User: How can a small binder cover exposed greasy side chains on a target's strands while also suiting the polar loops around them? The target is a Sordariomycetes AA1-like domain-containing protein.

Target: MKYMTFSFAAMSLAFGLATAVPTPQGGGSPTVTWGVTDFDLYSSASTGEASITFRTTAADNLDPNIYYLCSATVPAEADGGVPTMTRLPCDSPGLSFSFNPATEDSTTFPSLLIYTPSQLGVSVFRRDVLVLNNGTERWMGTSSFGISNIFDA

Starting minibinder, 87 residues: MSIEVNVVNIRRVPLGPDDRELTIAIFEVKLGGRSGILVLPVSEDRIEEARERIRRFAREEASDEDEEEALIRILRRAQRELANRFQ

This is the structural model for those sequences.
């Protein structure tokens, strides 16, 4: 059995975005990174809605100069928290995303998954990138980041 | 120096034209006062095996360096060596 054949995705360490983030890069292998920009996420009990928006270069035939819009408005949780969002469509055929907030018991981390027809990209964030305060929860992380954890189907 | 490897998320994701299920596990690796995140494709019945392999890498790397540098080497090695090991 050969253990050497795979596509290497560099680690996206959203966990450390507010500090110097250790990123396992380097070596002789090329690294593929999907860009995300203009990321924002907001949820409110008073409106009963959560909205997410961002732009991404994610694609099977990556062009770093082409961004696609991903956005959605969905019902908020009763307390105003951001809900789990599962495979919502983006502004490109075959491109979709999921967003998973941390569980209330704090045993998980928030994550963004972006799906192309043949790949999955995953970004994992620190728990403090979302803060529920007085019926409102909003993105407190960076609005731009890279996704290096990319897996082939 | 203390070493913890925790499974903090498991995601089962239909992917590709046949909607084949990819399972990914998200591991938190703590080394002394530092922690980092490792994302690997791992079949569900092999998650504990993967966790123990990551722990072994952590023990091997922790003997040499400060915590942050050692953590980076652990994460980089695990990503490189384990990405296709446990599917």

Advisor: The starting design lays mostly nonpolar strand residues against target F109, Y115, L120, V122, V124 and F151. All structures and binding changes here are computed predictions, with no laboratory measurement. Each mutant is compared with the parent, the best design so far.

User: What does I37T do?

Advisor: Binder I37, on strand 4, rests against target F109 and V124. The swap is expected to reduce affinity sharply, and no reliable pose emerges. A smaller side chain bearing a hydroxyl probably suits these nonpolar partners poorly.

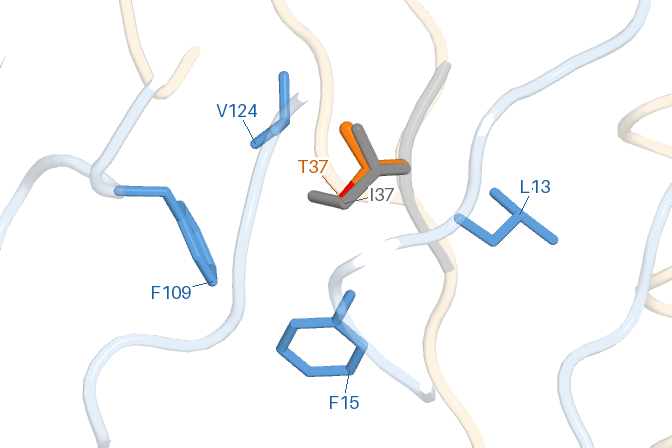
I37T on the parent's pose near target F109 and V124, with the old side chain gray, the new orange and target residues blue. In every panel, a dashed line is a polar contact in that particular model; some don't hold up in repeat predictions, and the text doesn't count them.

User: What about V8L, P14W and E81Q?

Advisor: Loop residue V8 touches target F109, P14 makes a backbone hydrogen bond to target R87, and helical E81 has no lasting contact. Predicted affinity falls steeply, leaving the placement uncertain. Added bulk or the loss of proline's rigidity could be responsible.

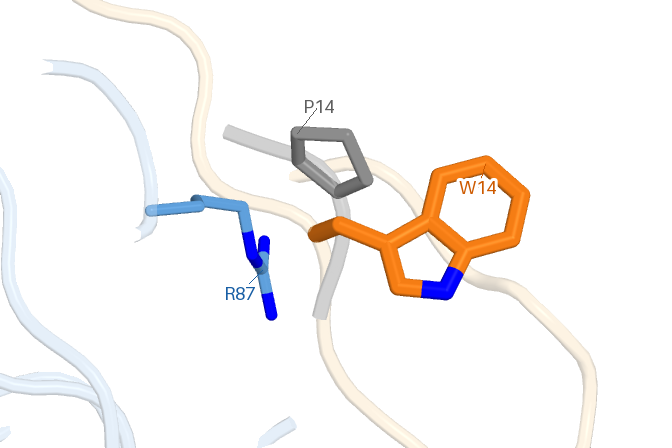
P14W on the parent's pose, beside target R87.

User: And V39I, I72L and R85H?

Advisor: V39, on strand 4, meets target N149 and F151; the others, on helix 2, lack steady partners. This mutant is expected to reduce affinity greatly and has no dependable pose. Isoleucine may crowd the site, but its effect is not isolated.

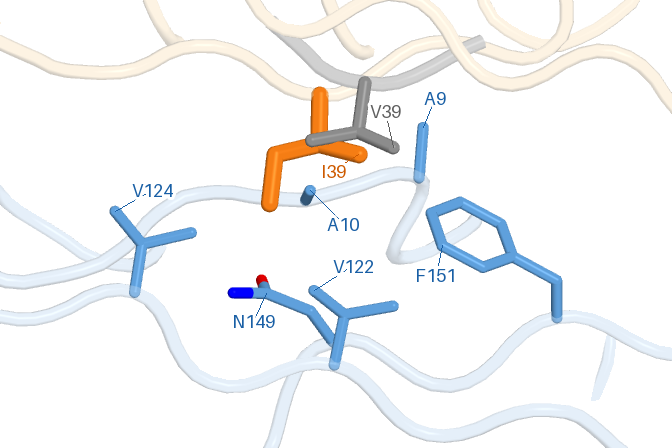
V39I among target V122, V124, N149 and F151.

User: How do L75T and Q79Y fare?

Advisor: Neither helix 2 residue consistently touches the target. The pair is expected to reduce affinity, with no clear binding arrangement. The contacts do not explain why.

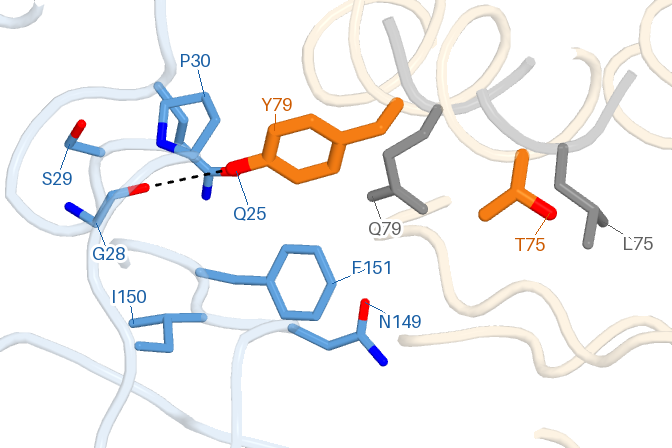
Q79Y and L75T with target Q25, N149 and F151.

User: What happens with V39Q and P41A?

Advisor: Both strand 4 residues lie against target F151, and V39 also meets target N149. A large loss of affinity is predicted, without a trustworthy pose. Adding an amide and removing proline's ring plausibly spoil the nonpolar cover over that phenylalanine.

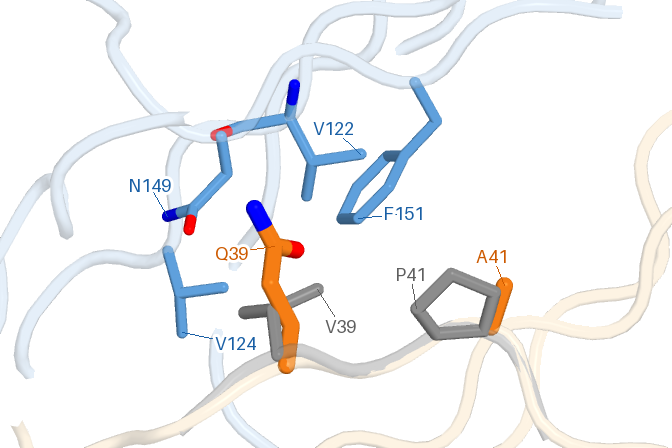
V39Q and P41A on the parent's pose, near target N149 and F151.

User: What about L15F?

Advisor: L15, on strand 2, contacts target Q119, L120 and A153. Expected affinity is essentially unchanged, so the parent stays. In a shifted pose, phenylalanine also reaches target S118 and D152, while binder I24 loses target V122. The gains and losses may cancel.

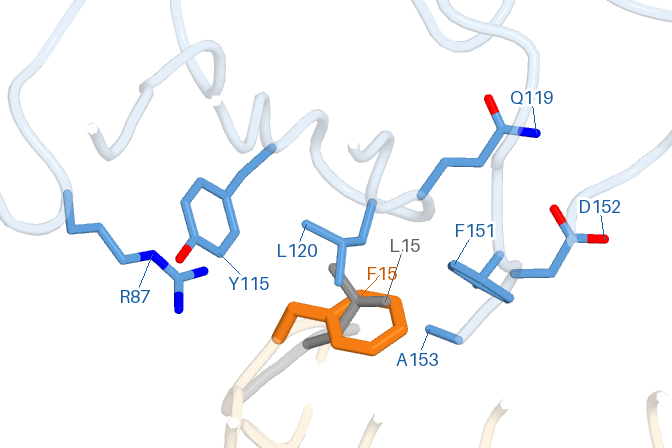
L15F beside target Q119, L120, D152 and A153.

User: And I26F, I72L and L75I?

Advisor: I26, on strand 3, sits against target V124; the helix residues have no regular partners. These swaps are expected to reduce affinity, and the pose is unresolved. The ring may be too large, or the helix may pack differently.

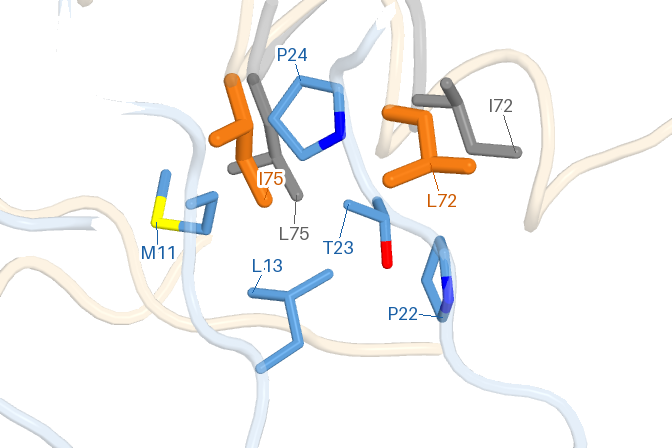
L75I and I72L on the parent's pose, with target T23 and P24.

User: What do V8A and L22Q do?

Advisor: V8 touches target F109, while L22, on strand 3, grazes target L120 and F151. Modelled affinity drops substantially, and no convincing pose remains. Both swaps remove nonpolar surface, so either could contribute.

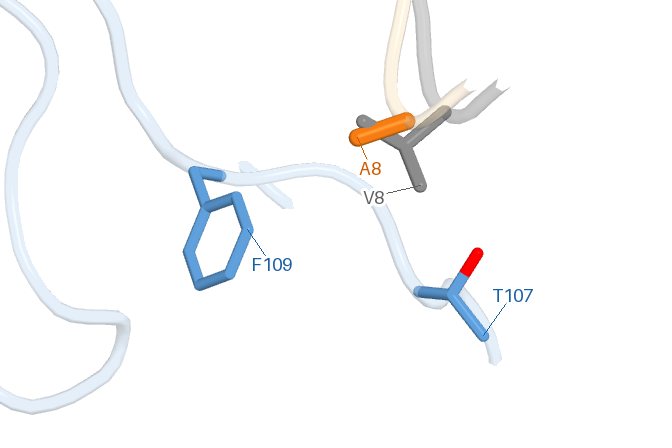
V8A near target T107 and F109.

User: How about Q79R and A83L?

Advisor: Neither helix 2 residue has a steady target contact. Together the swaps are expected to enhance affinity, making this the new parent. The pose shifts: L83 meets target F151, R79 brushes target Q25 and G26, and V39 gains target V122, though binder N9 loses its hydrogen bond to the target F109 backbone. Extra nonpolar burial may help, but neither swap can be credited alone.

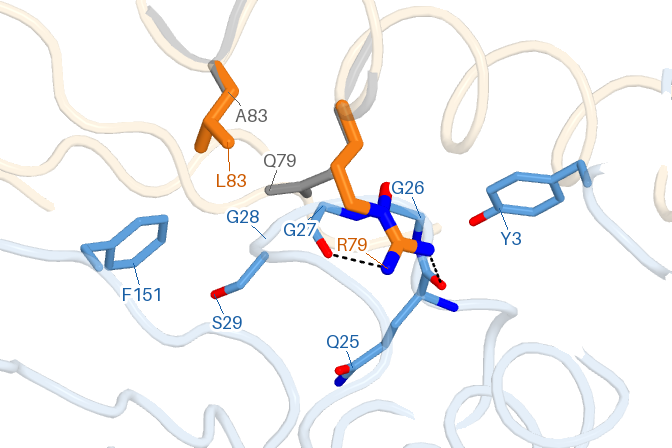
Q79R and A83L near target Q25, G26 and F151, with the old binder laid onto the new pose.

User: What does V8P do?

Advisor: Valine contacts target F109 from the binder's loop. Proline is expected to enhance affinity and is carried forward. It touches target T108 as well as F109, and N9 regains its hydrogen bond as the pose adjusts. Proline's restricted backbone may favor a suitable loop shape while keeping nonpolar contact.

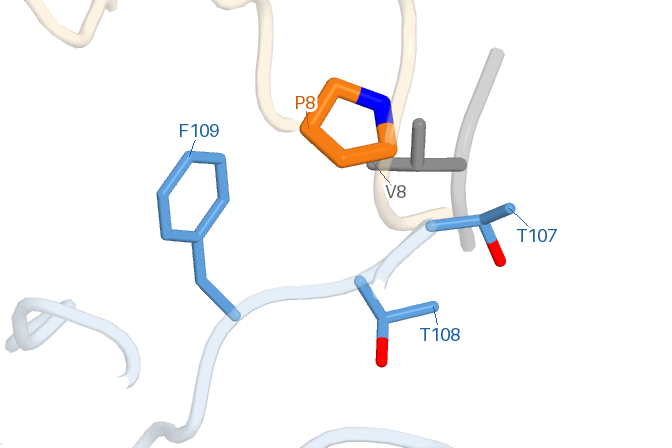
V8P beside target T107, T108 and F109.

User: And G16Y, P41F and L83N?

Advisor: Loop residue G16 skims target P117 and A153, while P41 and L83 both meet target F151. The combination is expected to reduce affinity severely, with no reliable placement. The new rings may crowd the interface, and asparagine offers less nonpolar surface.

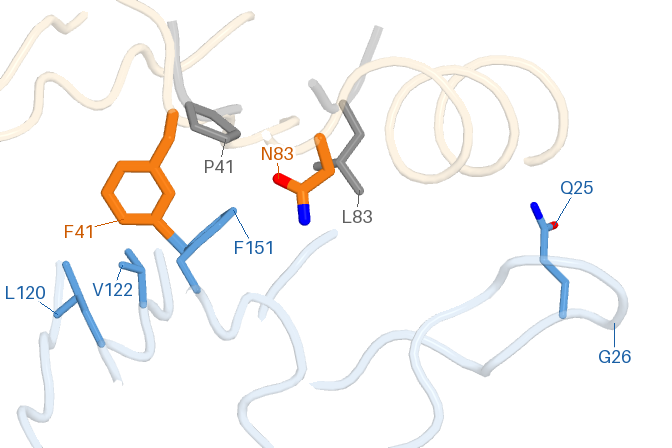
L83N and P41F with target L120, V122 and F151.

User: What about P14Q, E68V and L83H?

Advisor: P14 bonds through its backbone to target R87, helical E68 has no steady partner, and L83 touches target F151. Predicted affinity declines. The pose shifts, Q14 keeps the bond, and neither V68 nor H83 holds a contact. Losing leucine's packing is one possible cause.

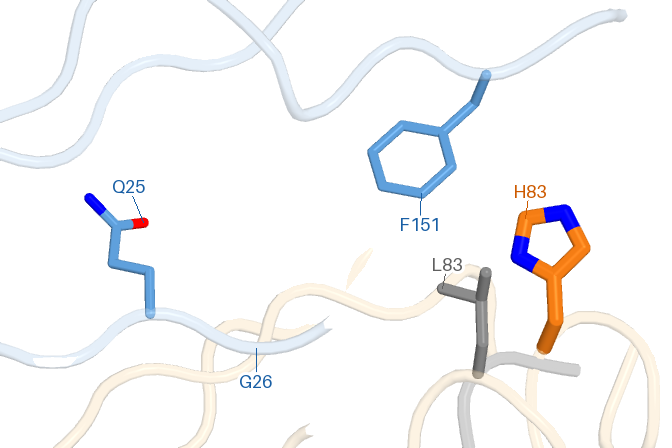
L83H with target Q25, G26 and F151.

User: How do R76Q and R79N fare?

Advisor: In this parent, R79 hydrogen-bonds to target N149, while R76 has no lasting contact. The pair is expected to reduce affinity markedly. N79 lies against target Q25 instead, Q76 stays unengaged, and V39 loses target V122. Asparagine may be too short to keep the bond, although removing two positive charges could also matter.

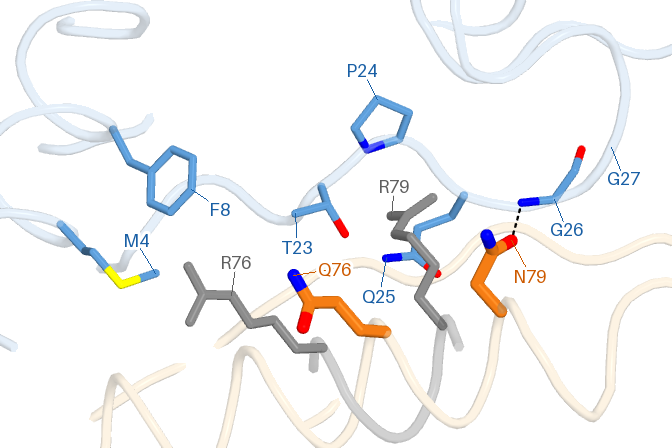
R79N and R76Q near target P24, Q25 and G26.

User: What happens with L15G?

Advisor: L15 now nestles against target S118, Q119, L120 and A153. Expected affinity falls greatly. The binder shifts, and glycine only grazes target R87. Lost packing and a more flexible strand are likely reasons, consistent with phenylalanine being tolerated here.

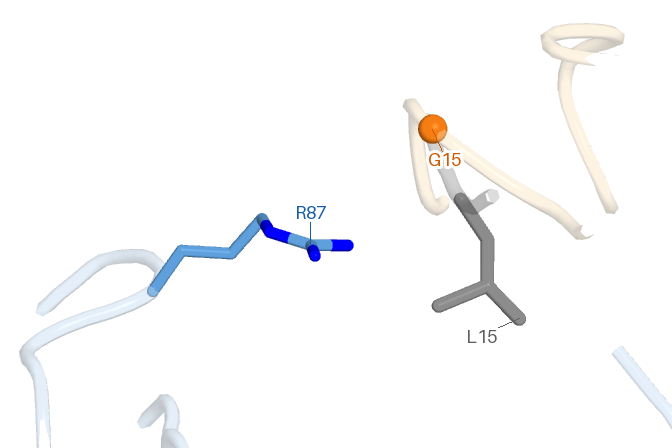
L15G near target R87, with the old binder laid onto the new pose.

User: And I26L with V39F?

Advisor: I26 touches target V124, and V39 meets target V122, N149 and F151. This mutant is expected to reduce affinity strongly, and its pose is uncertain. Both replacements are nonpolar, which suggests that shape matters as well as greasiness.

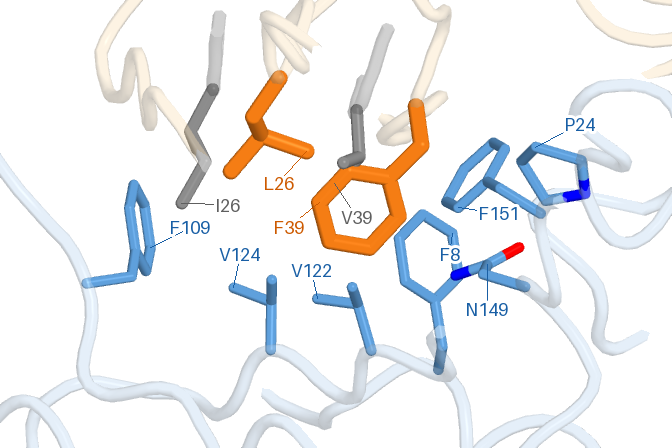
V39F and I26L among target V122, V124, N149 and F151.

User: What about R34V, E44D and I74T?

Advisor: They sit on strand 4, a loop and helix 2, respectively, all without steady target contacts. The set is expected to enhance affinity and becomes the parent. The new residues also lack partners, but the pose shifts: binder L22 gains target F151, R46 hydrogen-bonds to the target D152 backbone, and R53 meets target G27. Meanwhile, binder I24, V39 and L83 lose target L120, V122 and F151, respectively. The benefit appears indirect and cannot be assigned to one swap.

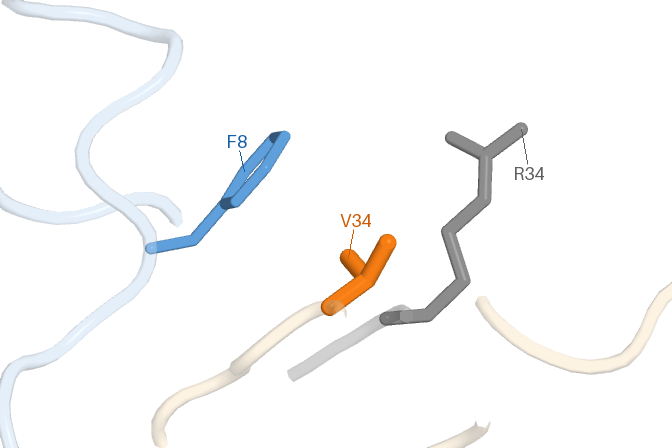
R34V with target F8, the old binder laid onto the new pose.

User: What do P8V and V39I do?

Advisor: P8 rests on target F109, and V39 on target N149 and F151. A large reduction in affinity is predicted. V8 keeps its partner and I39 adds target V122 and V124, but the binder moves, separating its N9, L22 and R46 from target T108, F151 and D152, respectively. Undoing the favorable proline probably contributes, and isoleucine's extra packing may cost contacts elsewhere.

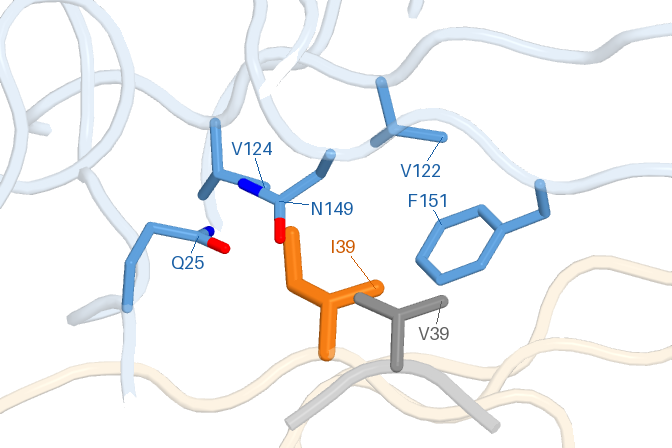
V39I with target V122, V124, N149 and F151.

User: How does L15G fare in this parent?

Advisor: L15 contacts target Q119, L120 and A153. Glycine is again expected to reduce affinity sharply. It holds no steady contact and the binder adopts a different pose, supporting the idea that this side chain is an anchor.

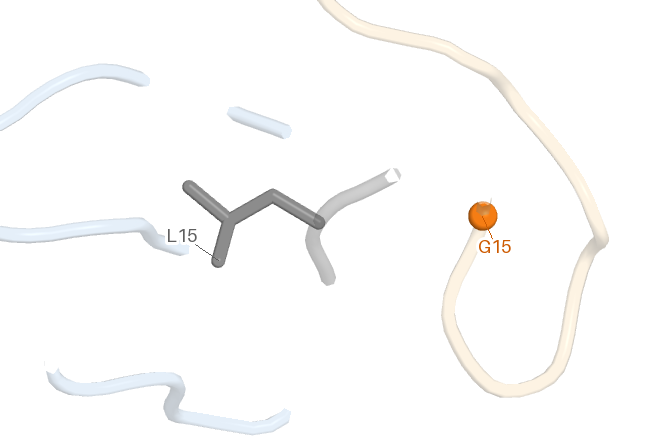
L15G, with the old binder laid onto the new pose.

User: Which design comes out best overall?

Advisor: The one carrying V8P, R34V, E44D, I74T, Q79R and A83L: MSIEVNVPNIRRVPLGPDDRELTIAIFEVKLGGVSGILVLPVSDDRIEEARERIRRFAREEASDEDEEEALIRTLRRARRELLNRFQ

Together these swaps are expected to enhance affinity greatly over the start, and the interface is predicted with confidence.

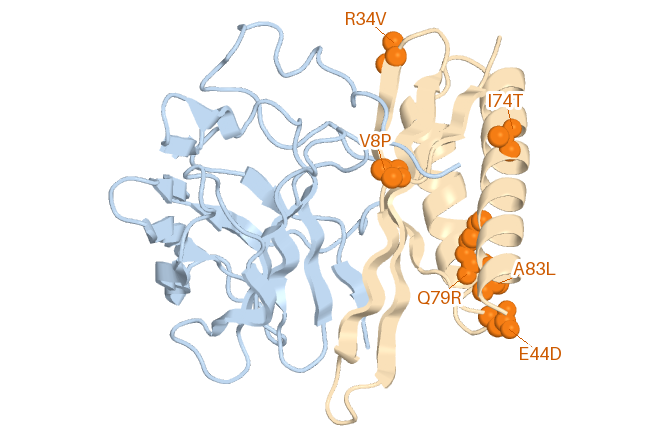
The whole final complex, target pale blue and binder pale orange, with side chains changed from the start as orange spheres.

User: What does this target want from a binder?

Advisor: The predictions favor a closely fitted nonpolar face. That means a substantial hydrophobic side chain at binder position 15 against target L120, isoleucine at 37 against target F109 and V124, and proline at 8 beside target F109. Binder L22, I24, V39 and P41 surround target F151, while I26 covers target V124.

Around that core, the best model uses long polar side chains for hydrogen bonds: binder R11 reaches target N100, and binder R46, R53, R56 and E60 reach the target's backbone, though none is tested by a swap. Keeping R79 and L83 is also favored, on evidence from combined swaps only.

The clearest things to avoid are glycine at 15 and threonine at 37. Larger or polar replacements at 39, and changes at 26 or 41, also accompany lower predicted affinity, always alongside other swaps. An added local contact is worth judging by what it displaces elsewhere.